Interviewer: The target is the sulfurtransferase TusA from Pseudovibrio: MEDTNILDLRGLNCPLPVMKTRKHLKRMAKGEQLVVKATDPMSAIDIPHMCQQDGHVLIENKMVGDVRQFKIEC

The starting nanobody, numbered sequentially along its chain, is: EVQLVESGGGLVQPGGSLTLSCAASGFTFSDNLLAWYRQAPGKKRELVAGVYPDGTTPYMDSVKGRFTISRDNAKNSVYLQMNSLRAEDTAVYYCAAADIYVRDGPYWGQGTLVTVSS

Modelled complex:
Amino acid sequence: MEDTNILDLRGLNCPLPVMKTRKHLKRMAKGEQLVVKATDPMSAIDIPHMCQQDGHVLIENKMVGDVRQFKIEC
Amino acid sequence: EVQLVESGGGLVQPGGSLTLSCAASGFTFSDNLLAWYRQAPGKKRELVAGVYPDGTTPYMDSVKGRFTISRDNAKNSVYLQMNSLRAEDTAVYYCAAADIYVRDGPYWGQGTLVTVSS
Repeated sequence: MEDTNILDLRGLNCPLPVMKTRKHLKRMAKGEQLVVKATDPMSAIDIPHMCQQDGHVLIENKMVGDVRQFKIEC
Repeated sequence: EVQLVESGGGLVQPGGSLTLSCAASGFTFSDNLLAWYRQAPGKKRELVAGVYPDGTTPYMDSVKGRFTISRDNAKNSVYLQMNSLRAEDTAVYYCAAADIYVRDGPYWGQGTLVTVSS
């Protein structure tokens, strides 16, 4: 219902998108959701992998135009 | 059915070299981001090197100048040439692929062990 956390990482290159996403998720409470926007192609591997490693749920992974958008539940 | 199969791992002395290979099938190889990751015992899996469809190749800082990633689209293969190997390079190395235009993937291989030891 709230879930307004948006992390805009468009234009950033590997390894910054995954590093910044991981750092942000550390500050979030369990169950909160984060939307991540990225344009670096490596994010298609890095962010799903980080979610699995750190125990976050990847709810959504989609392309919106040239931007890859993730929804992650901490 | 997407498959990635790594080979080329083994035991090597410090300062030595190995070439890892990853054979891929079941997808359009030229549209994929390809990468090598590694996982040392007790550590998280980390990116070693990637190769984008346009040929751009990011490397982690600790391997720059020592490792070279390359792709051969005709053979559906990606390679990692590892030179000047160090004990800290000991890990299971994984091949990974993702289509940069769709959500499909990422796909992972089963891994190949590289041990750098005297």

All structures and binding effects here are computed, not measured.

What does the binder edit I100E do?

Designer: I100, in CDR3, touches target P41 and hydrogen-bonds through its backbone to target R68. The edit is predicted to be very harmful. No reliable complex emerges, perhaps because a charged glutamate suits the nonpolar proline ring poorly.

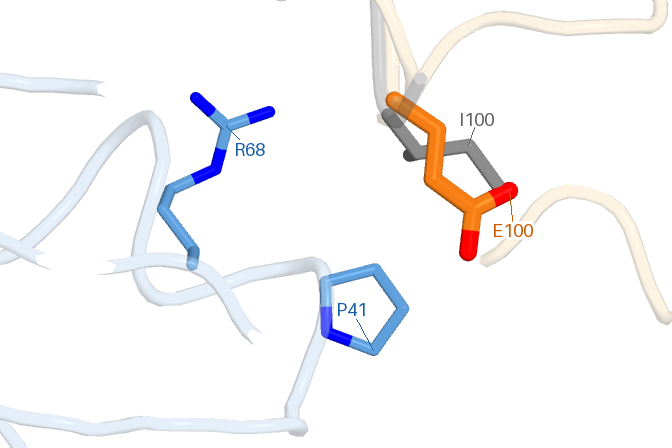
I100E beside target P41 and R68, with the old side chain gray, the new one orange and target residues blue. In every panel, a dashed line is a polar contact in that particular model; the description keeps to bonds found in a majority of the models.

Interviewer: What about L33A, V102L and P106A together?

Designer: L33 rests against target M42 and I45, V102's backbone bonds to target R68, and P106 meets target I45 and P48. The mutant is predicted to bind far worse. Its placement is uncertain; two alanines may leave target I45 poorly covered, though no edit is isolated.

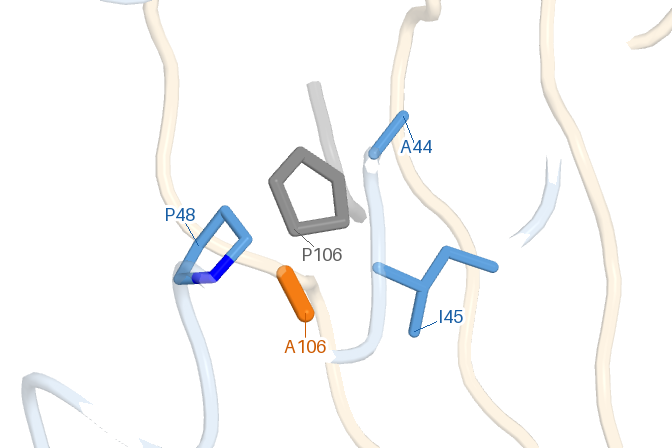
P106A with target A44, I45 and P48.

Interviewer: And V102K alone?

Designer: V102 makes that backbone bond to target R68. The modelled interaction gets weaker, without a dependable binding geometry. Lysine's positive charge may be unwelcome near the arginine.

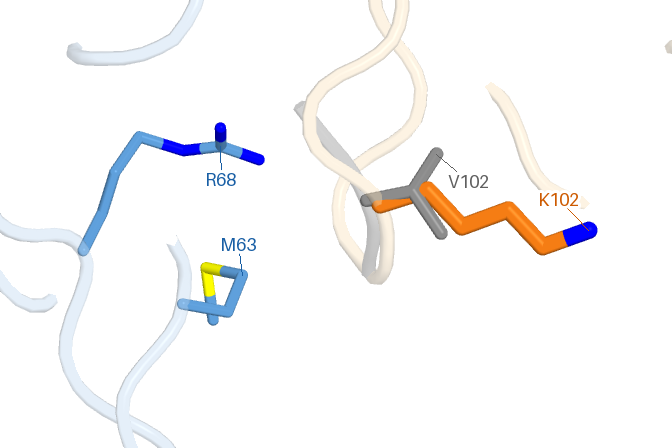
V102K with target M63 and R68.

Interviewer: How does G105D fare?

Designer: G105, in CDR3, has no consistent target contact. The mutant underperforms badly in silico and finds no convincing fit. Contacts don't explain this, though glycine allows backbone shapes that aspartate resists.

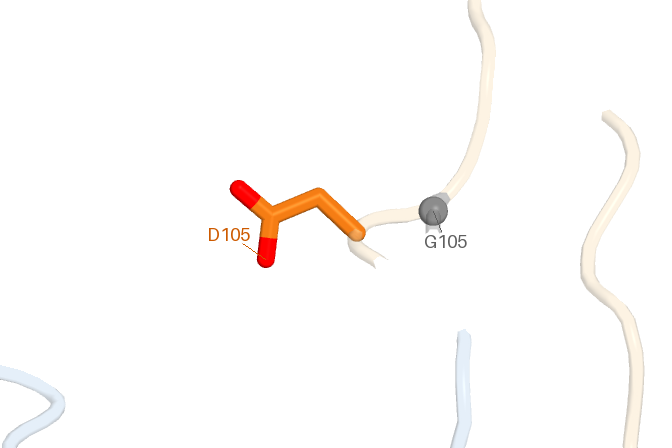
G105D, laid onto the template's pose.

Interviewer: Suppose G105D comes with P53I and D104L?

Designer: P53 in CDR2, like D104 and G105, lacks a steady target partner. The combination is predicted to boost binding and becomes the template for further edits. The new residues make no steady contacts either, but binder Y52 gains a hydrogen bond to target M42's backbone. The benefit may come indirectly through loop shape, and G105D's effect apparently depends on its company.

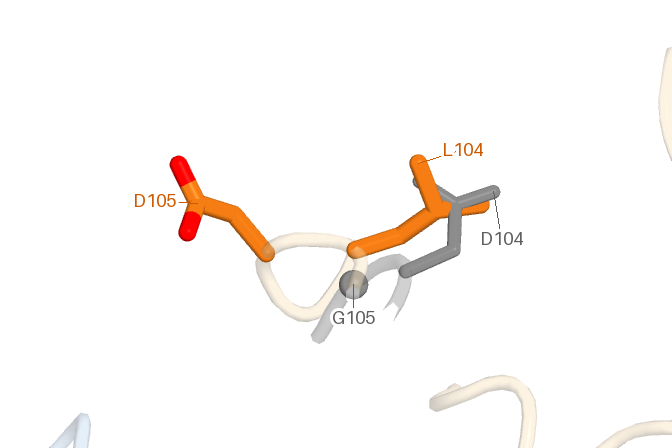
D104L and G105D in close-up.

Interviewer: What happens with L33F, Y52T and V102A?

Designer: L33 now touches target P41, M42 and I45. Y52 lies against target P41 and M42, hydrogen-bonding to D40 and the M42 backbone, while V102 only grazes target R68. Predicted binding is far worse, with no trustworthy arrangement. Phenylalanine may crowd the patch, and threonine probably lacks tyrosine's reach.

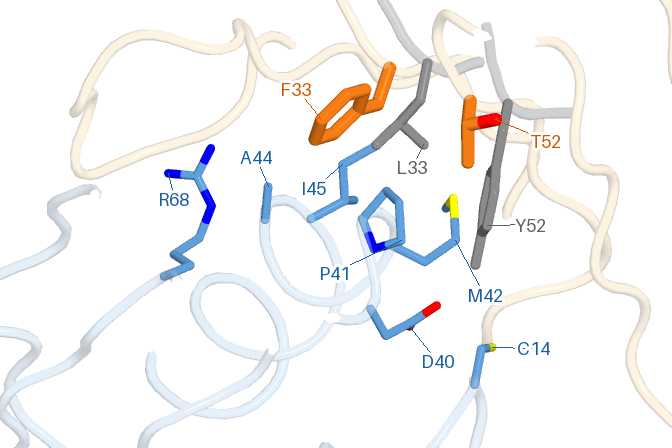
L33F and Y52T with target D40, P41, M42 and I45.

Interviewer: And R103D?

Designer: R103, in CDR3, leans on target N61. The edit is predicted to diminish binding sharply. No clear complex forms in the model; the shorter, oppositely charged aspartate may not replace that contact in this template.

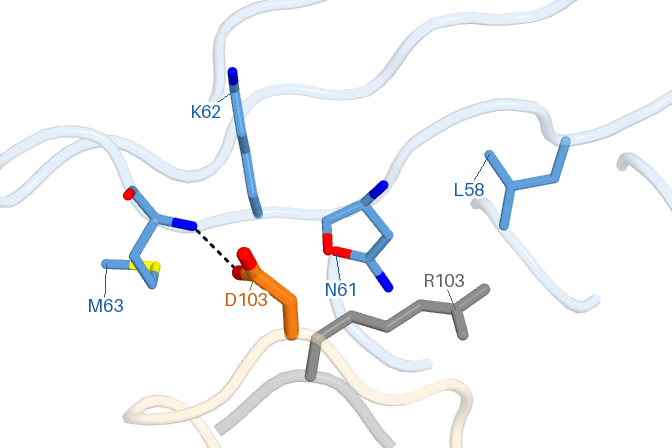
R103D with target L58, N61, K62 and M63.

Interviewer: What of Y52L, P58L and R103S?

Designer: Y52 engages target D40, P41 and M42, P58 touches target C14, and R103 meets target N61. The modelled interaction gets much weaker. Binder L52 keeps only target P41, binder L58 shifts to target M42, and S103's backbone bonds to target N61. Binder A35 also loses target M42, and binder R45 its backbone bond to target Q53. Losing tyrosine's hydrogen bonds plausibly contributes.

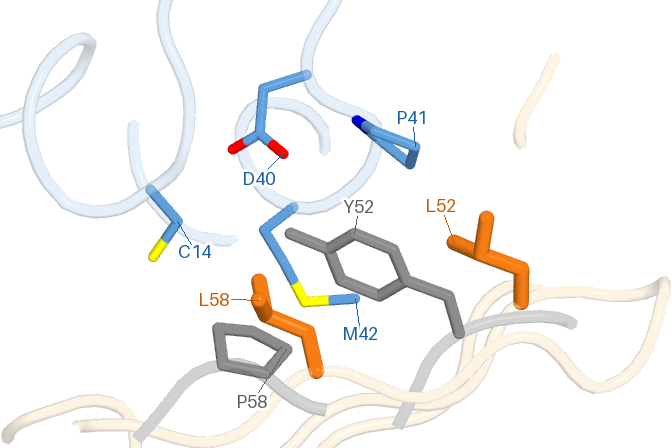
Y52L and P58L with target C14, D40, P41 and M42.

Interviewer: How about G50P?

Designer: G50, in CDR2, just brushes target M42. This is predicted to be very harmful, leaving the binding geometry unresolved. Proline may distort the backbone leading to binder Y52.

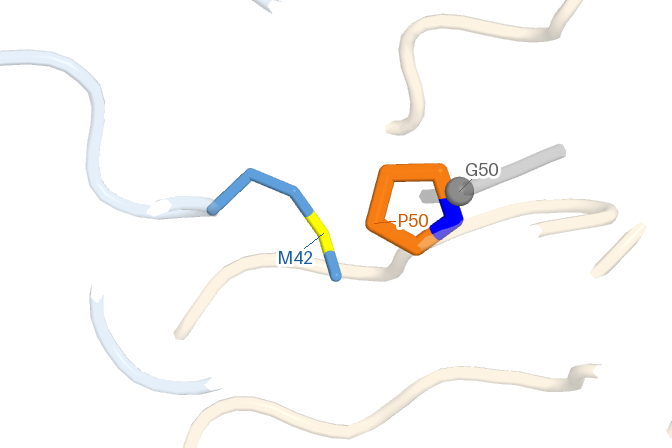
G50P with target M42.

Interviewer: What do A35V, D99F and R103Y do?

Designer: A35 contacts target M42, D99 skims target R68, and R103 touches target N61. The mutant is predicted to bind much worse and cannot be placed reliably. Added bulk may be responsible, but the edits can't be separated.

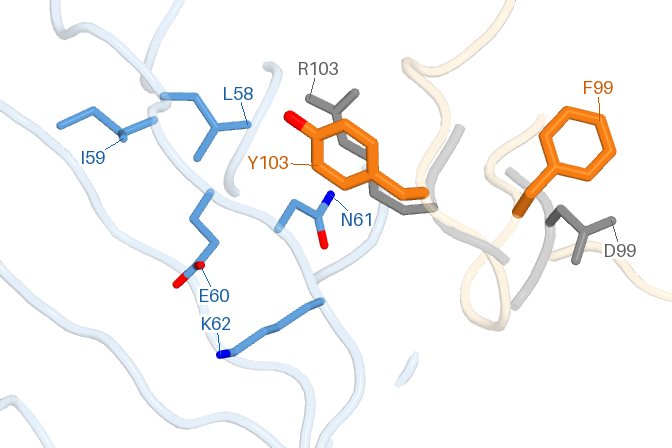
R103Y and D99F, laid onto the template's pose, with target L58, N61 and K62.

Interviewer: And L33A by itself?

Designer: L33, in CDR1, covers target P41, M42 and I45. The mutant underperforms heavily in silico, with no credible docking. A methyl group is probably too small for this hydrophobic patch.

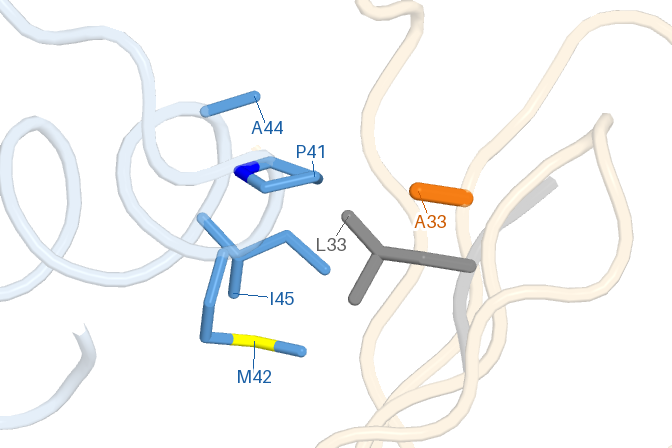
L33A with target P41, M42, A44 and I45.

Interviewer: What about L33I?

Designer: This replaces the same leucine on the same patch. It is predicted to be helpful, so I33 enters the template. The target partners remain P41, M42 and I45; branching nearer the backbone may simply fit them more snugly.

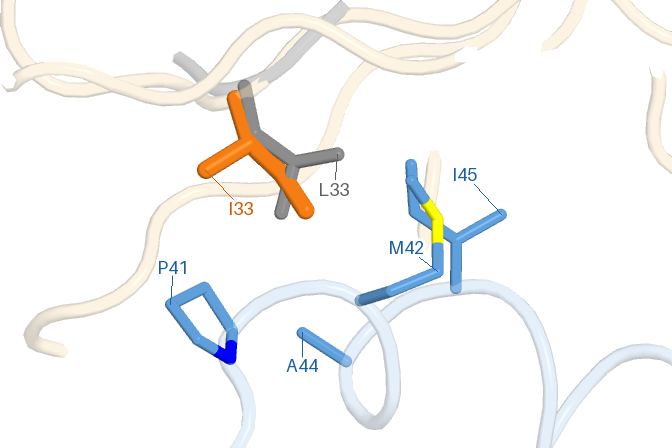
L33I with target P41, M42, A44 and I45.

Interviewer: How do Y52F, R103F and P106G fare?

Designer: Y52 holds target D40, P41 and M42, R103 now touches target N61 and K62, and P106 covers target I45 and P48. The edits are predicted to diminish binding greatly, and no dependable complex results. Phenylalanine lacks tyrosine's hydrogen-bonding hydroxyl, and glycine lacks proline's packing surface; either loss could matter.

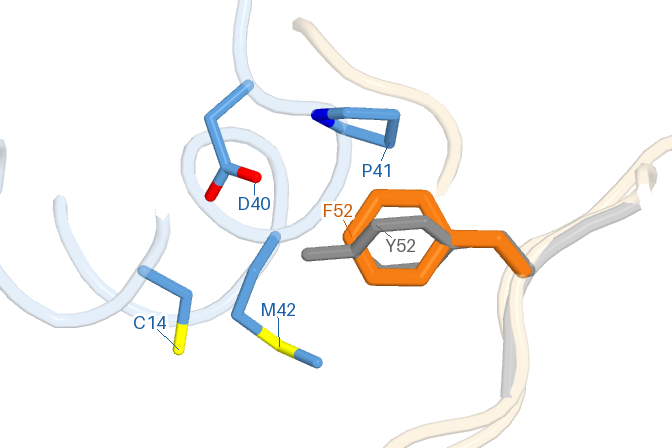
Y52F, laid onto the template's pose, with target C14, D40, P41 and M42.

Interviewer: And Y52D, D99T and P106A?

Designer: Y52 and P106 have those same partners, and D99's backbone bonds to target R68. The modelled interaction gets far weaker, its geometry uncertain. Aspartate may repel target D40 while giving up the ring's packing, though the other edits could share the blame.

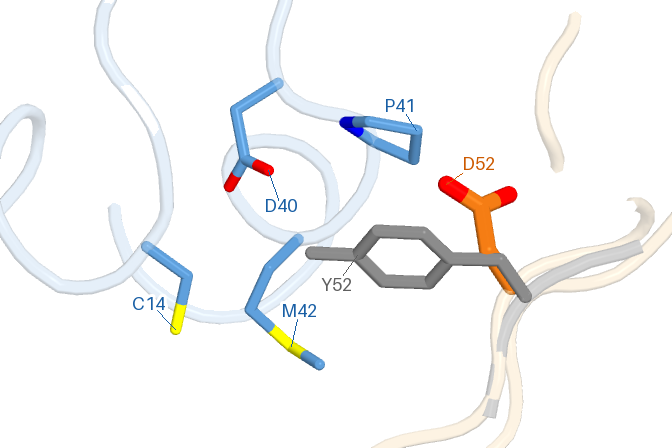
Y52D, laid onto the template's pose, with target C14, D40, P41 and M42.

Interviewer: What comes of I33L, P58W and V102Y?

Designer: I33 sits on target P41, M42 and I45, P58 touches target C14, and V102's backbone bonds to target R68. The mutant is predicted to bind far worse. L33 and W58 keep those partners, but Y102 has no steady contact. Elsewhere, binder Y37, R103 and L104 gain contacts with target D46, N61 and L58, respectively. However, binder K44 loses its salt bridge to target D54, and binder R45 its hydrogen bonds to target H49 and Q53. The larger rings may shift the binder at the framework's expense.

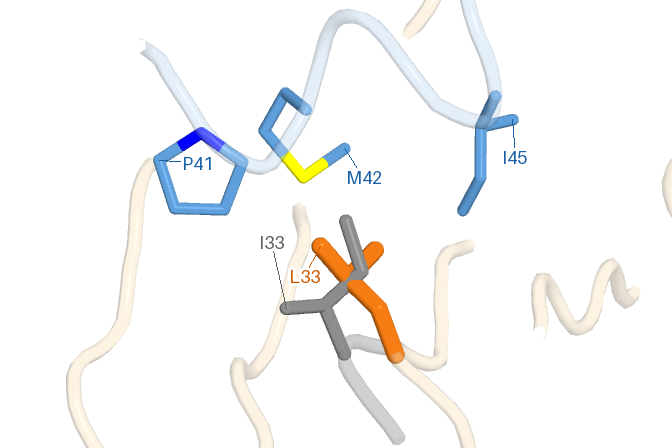
I33L with target P41, M42 and I45.

Interviewer: What about I33V, P58H and R103D?

Designer: I33 covers the hydrophobic patch, P58 meets target C14, and R103 touches target N61 and K62. This mutant outperforms the template in silico and replaces it. V33 and H58 keep their positions' partners, while D103 touches target K62 and hydrogen-bonds to target M63's backbone. Binder Y52 and I100 gain packing against target D40 and P41, respectively, and L104's backbone bonds to target N61, although binder A35 and L47 lose target M42. Closer pairing of CDR3 with the target strand may explain the gain. Since R103D alone is predicted to be very harmful in an earlier template, context seems decisive.

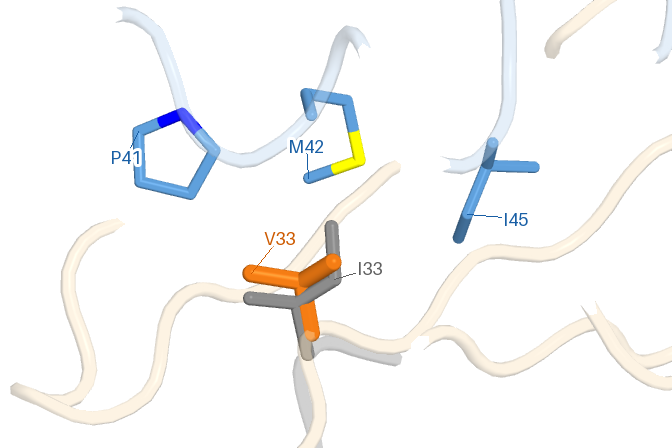
I33V with target P41, M42 and I45.

Interviewer: And V102T?

Designer: V102's backbone bonds to target R68. The edit is predicted to be harmless but no improvement, so the template keeps valine. T102 preserves the bond, probably because it has a similar shape, while binder L104 loses its bond to target N61.

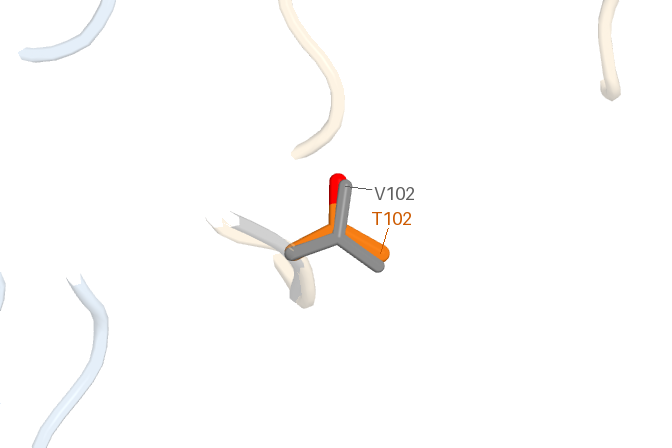
V102T in close-up.

Interviewer: Which design comes out best overall?

Designer: The one carrying L33V, P53I, P58H, R103D, D104L and G105D. It is predicted to bind far better than the start, with a confidently modelled interface: EVQLVESGGGLVQPGGSLTLSCAASGFTFSDNVLAWYRQAPGKKRELVAGVYIDGTTHYMDSVKGRFTISRDNAKNSVYLQMNSLRAEDTAVYYCAAADIYVDLDPYWGQGTLVTVSS

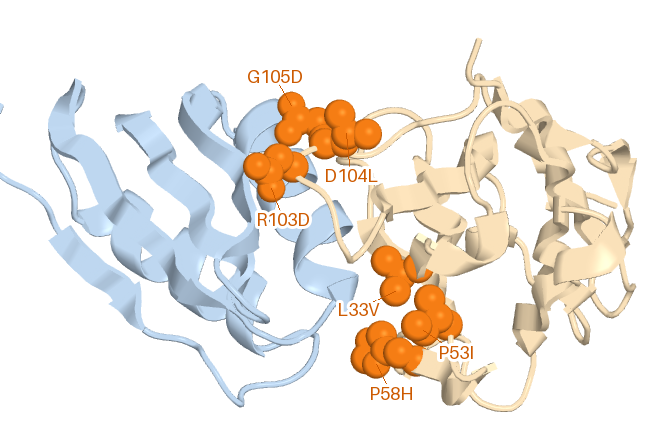
The whole final complex, with the target pale blue, the binder pale orange and side chains that differ from the start as orange spheres.

Interviewer: What does this target want from a binder?

Designer: The predictions favor nonpolar cover over target P41, M42, A44, I45 and P48, supplied by binder V33, Y37, A96, A98, I100, P106 and W108. Position 33 suits a medium, branched side chain such as isoleucine or valine. Position 52 appears to need tyrosine, combining ring packing with a hydrogen bond to target D40, although every replacement comes with other edits.

Around that core, the models favor polar contacts: framework K44 and R45 with target H49, Q53 and D54, and CDR3 hydrogen bonds to target N61, M63 and R68. Many involve backbone, so loop shape probably matters, and compact valine or threonine suits binder position 102.

The predictions argue against alanine at binder position 33, proline at 50, glutamate at 100 and lysine at 102. Aspartates at 103 and 105 are favored only within the combinations that bring them in.